# Mutating a minibinder against an alphaproteobacterial metal-binding protein

The target, a metal-binding protein from Alphaproteobacteria or one domain of it: MAAPGVTVFVCVSCRDGGDADMRPGALLLEALRARLTERKLDIAVEPVECLAVCKRPATVAFAGDGKWTYVIGDLDGGVHVDELIDSAQSFAATDNGIVAWKDRPACFKKGVVSRTPPLR

The starting 63-residue binder: SFNYSDESDFKGVLNAIEIEDDDNLIEMIEDLIEDFKREGSPLIERLIITAIDVLIRRRRRRQ

Structure prediction before any mutation:
Amino acid sequence: MAAPGVTVFVCVSCRDGGDADMRPGALLLEALRARLTERKLDIAVEPVECLAVCKRPATVAFAGDGKWTYVIGDLDGGVHVDELIDSAQSFAATDNGIVAWKDRPACFKKGVVSRTPPLR
Amino acid sequence: SFNYSDESDFKGVLNAIEIEDDDNLIEMIEDLIEDFKREGSPLIERLIITAIDVLIRRRRRRQ
């Protein structure tokens, strides 16, 4: 099986600073998986304990072989799920993980936290 | 689109200006100019100036 063009890592451990019992990433992961099923899309999605960006929950990372890894924060499972899926599809379609700015939905413009070069 | 008066949106775009490569930074500037034509906001003007300053700083480092 060929490596996927994107894996979406969802941080599930960070709490909302205003509500210690809320884990926005866990809610985002549930919403994301439900929506992928509804849309019949086969995008790789995996939980991760922390992406070290707990000041901007919820957070995800887009990764793929030979691609820049992008970390995106300030995501809301009630608002951004379709934009996030569209962003992941655009990322998957790139050779290097850099989606042209004009092709990004708002969540992938205003939420960018960092980018890390590919290992090779 | 963005609400540039929202602190979170403004800081998000400002952070992206520092992160993105030159090709995307140029596209960001083009988008900011179009938004400025619609709104005329001083906040958008500041983002444009900041993005141009980043491009200038990067050019100087390559020399």

The target site includes helical residues Trp101, Lys102, Ala106, Lys109 and Lys110, strand residues Tyr70 and Val113 to Arg115, and loop residues such as Arg104 and Val112. The binder meets it with its N-terminus, two helices and their connecting loop. Below, residues numbered 70 or higher are the target's, and all others are the binder's.

All structures and outcomes are computed predictions, untested by experiment. Each mutant is compared with the parent, the best design up to that point.

## The contacts around Trp101

If the binder changes phenylalanine 2 to leucine, aspartate 21 to threonine and glutamate 27 to glutamine, the complex is predicted to form more readily. Leu2 still lies against Ala106, Lys109 and Lys110, and Gln27 keeps the hydrogen bonds to the Trp101 and Lys102 backbone. Thr21 rests on Ile98, which aspartate only grazed, while Ile19 and Glu20 lose some packing. No single mutation can be credited. This mutant becomes the parent.

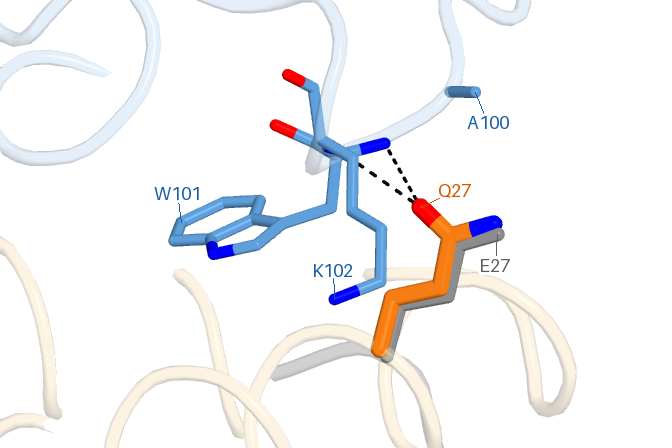
Glutamate 27 to glutamine beside Ala100, Trp101 and Lys102, with the old side chain gray, the new one orange and target residues blue. The close-ups each come from a single predicted structure, whose polar contacts are dashed; the text follows the consensus of the predictions, so the two can differ.

Given alanine 16 to glutamine and glutamine 27 to leucine, expected binding is greatly diminished. No reliable pose emerges. Ala16, in helix 1, sits against Trp101, where glutamine may not fit, and a leucine side chain cannot supply Gln27's hydrogen bonds.

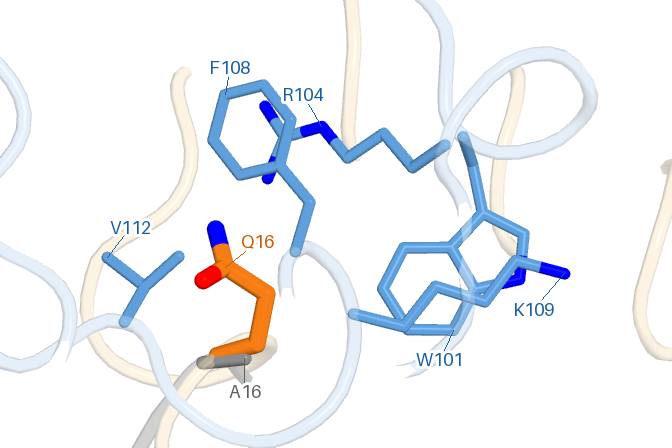
Alanine 16 to glutamine near Trp101, Arg104 and Val112.

## The N-terminus, helix 1 and the connecting loop

Changing leucine 2 to aspartate, isoleucine 19 to asparagine and threonine 21 to glycine seems to cut predicted affinity sharply. The binder cannot be placed with confidence. All three mutations remove nonpolar surface, which probably weakens packing near Ala106, Val112 and Ile98, respectively.

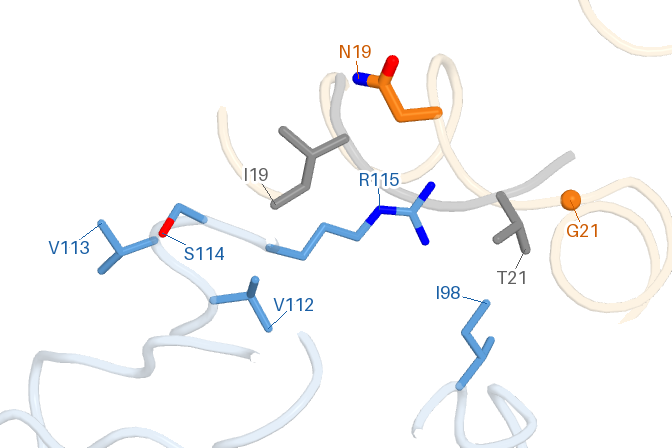
Isoleucine 19 to asparagine and threonine 21 to glycine near Ile98 and Val112 to Arg115.

Leucine 2 to glutamine and aspartate 31 to tyrosine yield a much looser predicted binder. Gln2 keeps only Lys110 of leucine's partners. Tyr31 leans on Lys102, giving up aspartate's hydrogen bond to Trp101 and salt bridge with Lys109.

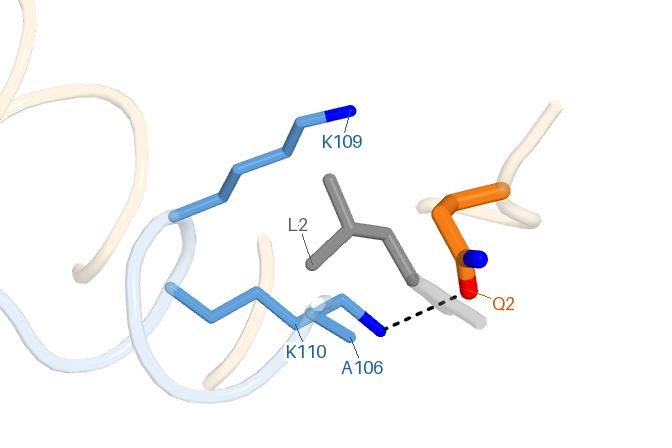
Leucine 2 to glutamine beside Ala106, Lys109 and Lys110.

If the binder changes serine 8 to isoleucine and glutamate 20 to phenylalanine, the complex is predicted to form far less readily. Its pose is uncertain. Ser8 only brushes Asp74, so the likelier cause is losing Glu20, a loop residue that hydrogen-bonds to Tyr70 and pairs with the positive Arg104.

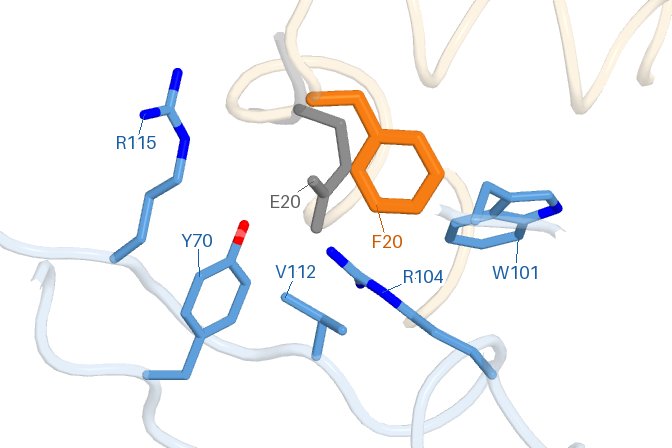
Glutamate 20 to phenylalanine, overlaid on the parent's pose, near Tyr70, Trp101 and Arg104.

Given serine 1 to glycine and serine 8 to glutamate, expected binding is diminished. Position 1 still skims Ala106, while Glu8 finds no stable partner. Asn15 loses its hydrogen bond to the Val113 backbone, but Ile19 and Glu20 regain packing, so the contacts offer no clear explanation.

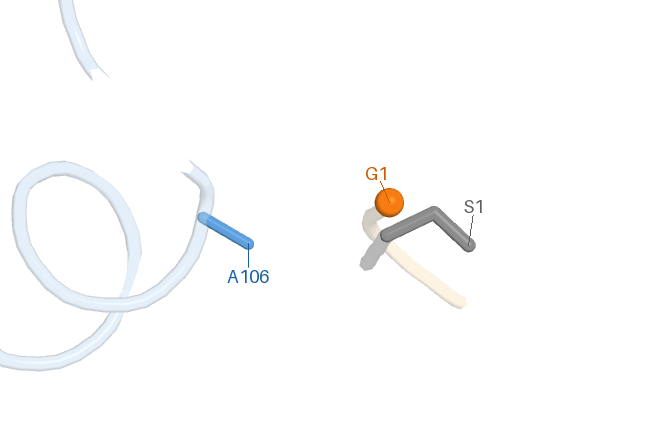
Serine 1 to glycine beside Ala106.

## Helix 2 and the loop beyond it

Changing valine 13 to alanine, glutamate 30 to proline and aspartate 31 to threonine seems to reduce modelled affinity severely. No dependable pose is found. Val13 and Glu30 contribute little contact, but proline lacks the backbone NH that a helix needs and may distort helix 2. Thr31 also cannot form a salt bridge with Lys109.

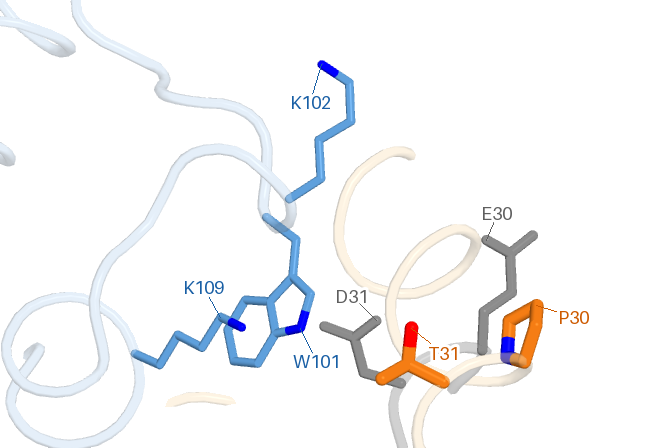
Aspartate 31 to threonine and glutamate 30 to proline near Trp101, Lys102 and Lys109.

Aspartate 31 to glutamate and glycine 40 to proline yield a tighter predicted binder. Glu31 keeps the bonds to Trp101 and Lys109, and Ile19 recovers its packing on Val113 and Arg115. Position 40 has no lasting target contact before or after. Glutamate may reach its partners more comfortably, or proline may stiffen its loop, but the effects are not separated. This mutant becomes the parent.

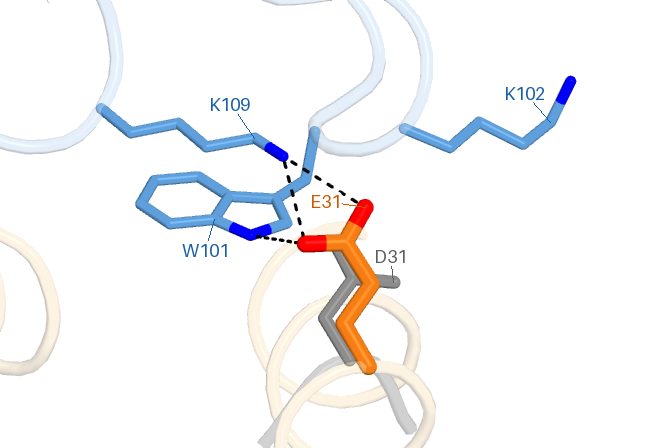
Aspartate 31 to glutamate beside Trp101, Lys102 and Lys109.

## Tyr70, Arg104 and the neighbouring lysines

If the binder changes aspartate 9 to glutamate, glutamate 20 to asparagine and glutamine 27 to alanine, the complex is predicted to form much less readily. Glu9 preserves the salt bridge with Lys110. However, Asn20 loses Tyr70 and trades the Arg104 salt bridge for a hydrogen bond. Ala27 touches Trp101 without bonding to the backbone, and Ile19 loses much of its packing.

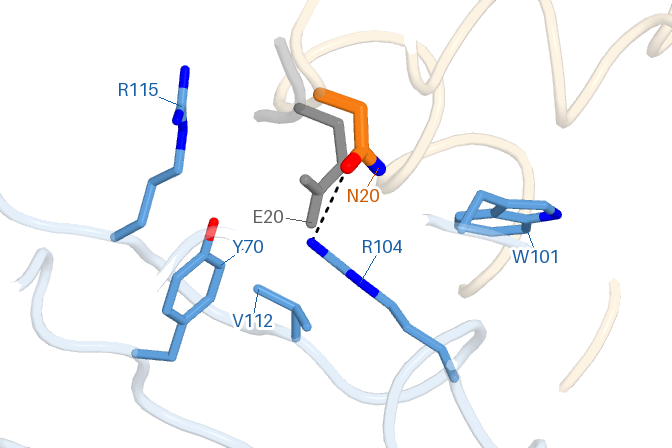
Glutamate 20 to asparagine near Tyr70, Trp101 and Arg104.

Given glutamate 20 to aspartate and methionine 28 to phenylalanine, expected binding is strongly diminished. Phe28 lies on Trp101 as methionine did. Asp20, one carbon shorter than glutamate, holds Arg104 but loses Tyr70 and Trp101. Length therefore seems to matter alongside charge, although the bulkier Phe28 may contribute.

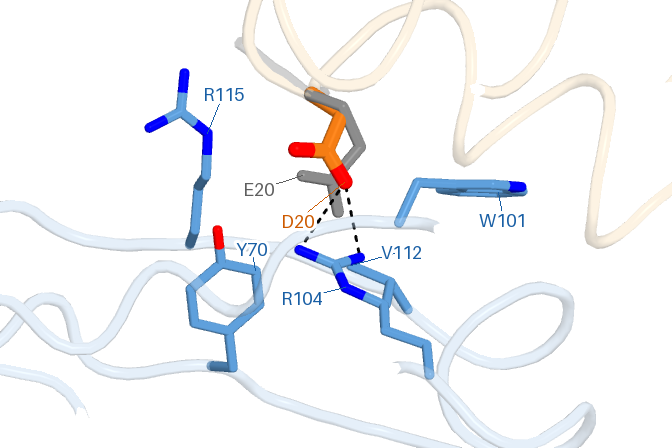
Glutamate 20 to aspartate near Tyr70, Trp101 and Arg104.

Changing leucine 2 to glutamine and glutamate 31 to aspartate seems to lower predicted affinity greatly. Gln2 retains only a faint touch on Lys110, Asp31 keeps Lys109 but loses its Trp101 hydrogen bond, and Ile19 sheds some packing. Earlier parents carried Asp31, whereas both Gln2 mutants fare badly, suggesting that position 2 needs a nonpolar side chain.

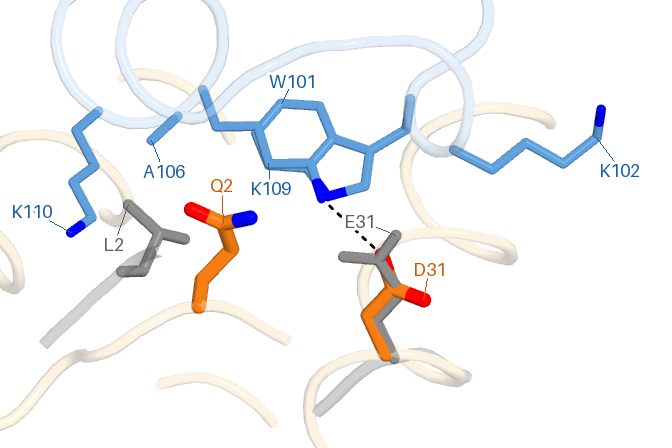
Glutamate 31 to aspartate and leucine 2 to glutamine near Trp101, Ala106, Lys109 and Lys110.

Glutamine 27 to serine and lysine 37 to arginine yield a looser predicted binder. Neither residue at 37 engages the target steadily. Ser27 only grazes Trp101 and is probably too short to reach the backbone groups that glutamine bonds to.

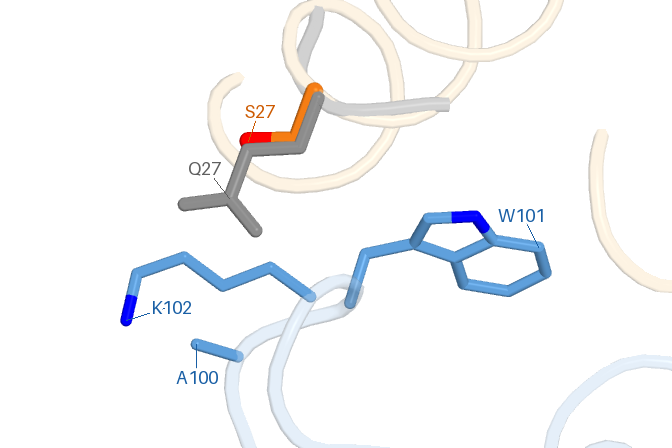
Glutamine 27 to serine beside Ala100, Trp101 and Lys102.

## Trp101 and the binder residues that flank it

If the binder changes aspartate 9 to glutamate, alanine 16 to arginine and glutamine 27 to asparagine, the complex is predicted to form far less readily. No trustworthy pose results. Arg16 may crowd Trp101 while bringing positive charge to an already basic surface, and Asn27 shortens the amide's reach.

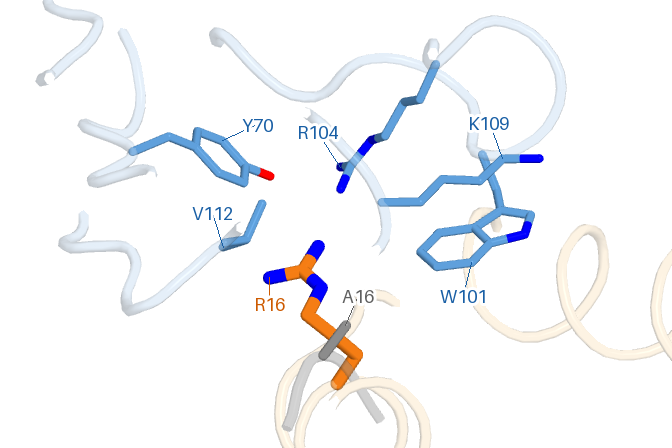
Alanine 16 to arginine near Trp101, Arg104 and Lys109.

Given glutamate 20 to leucine and glutamine 27 to asparagine, expected binding is greatly diminished. Leu20 packs on Trp101 but loses Tyr70 and Arg104, and Asn27 makes none of glutamine's backbone bonds. Asn15 also releases the Val112 backbone, and Ala16 leaves Trp101. Nonpolar contact appears a poor substitute for these polar bonds.

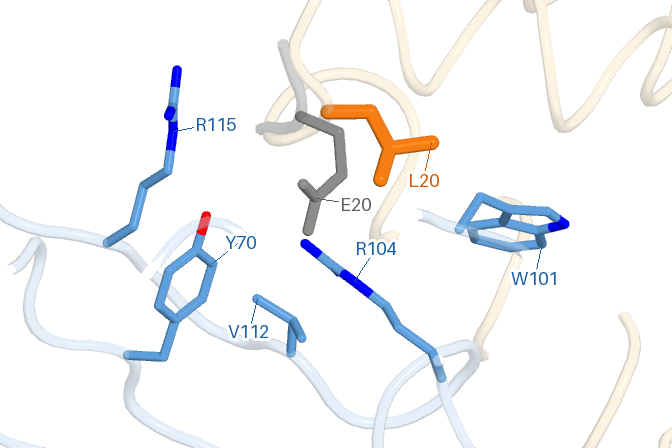
Glutamate 20 to leucine near Tyr70, Trp101 and Arg104.

Changing leucine 2 to isoleucine, glutamate 20 to tryptophan and asparagine 24 to phenylalanine seems to weaken modelled affinity drastically. The binder's placement is unresolved. Ile2 is a conservative change, so suspicion falls on the bulky rings, which replace Glu20's carboxylate and the Asn24 amide that bonds to the Val99 and Trp101 backbone.

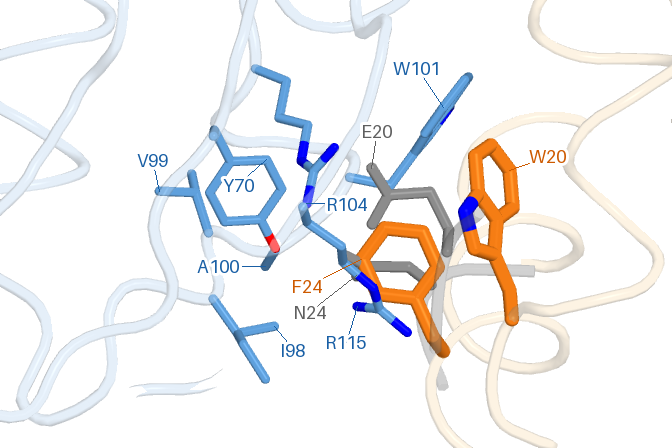
Asparagine 24 to phenylalanine and glutamate 20 to tryptophan near Tyr70, Val99, Trp101 and Arg104.

Glutamate 20 to lysine, glutamine 27 to leucine and glutamate 31 to aspartate yield a far looser predicted binder. No credible pose appears. Lys20 would likely repel Arg104, Leu27 lacks the hydrogen-bonding amide, and Asp31 has less reach than glutamate.

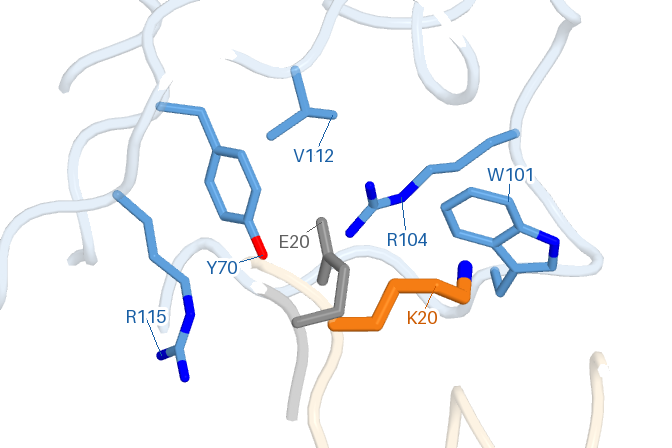
Glutamate 20 to lysine, overlaid on the parent's pose, near Tyr70, Trp101 and Arg104.

## The whole interface

The best design carries Leu2, Thr21, Gln27, Glu31 and Pro40. It is predicted to bind far better than the start, with a confidently modelled interface.

Its sequence: SLNYSDESDFKGVLNAIEIETDDNLIQMIEELIEDFKREPSPLIERLIITAIDVLIRRRRRRQ

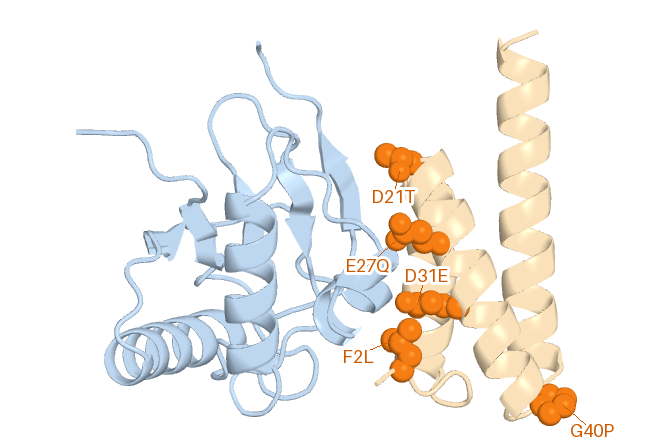
The final complex, with the target pale blue, the binder pale orange and side chains that differ from the start as orange spheres.

Because the mutations came in groups, preferences at single positions are inferences. The predictions favor surrounding Trp101 with a small Ala16, a nonpolar Met28, and amides at 24 and 27 that bond to the target backbone, with glutamine's length at 27. They favor acids facing the basic residues: Asp9 for Lys110, Glu31 for Lys109, and especially Glu20, which reaches both Arg104 and Tyr70. Leu2 beside Ala106, Ile19 along Val112 to Arg115, and Thr21 on Ile98 supply packing, while Asn15 bonds to the Val112 backbone.

The predictions argue against polar residues at 2 or 19, bulk at 16 or 24, shorter or nonpolar side chains at 27, proline within helix 2, and every replacement tried for Glu20.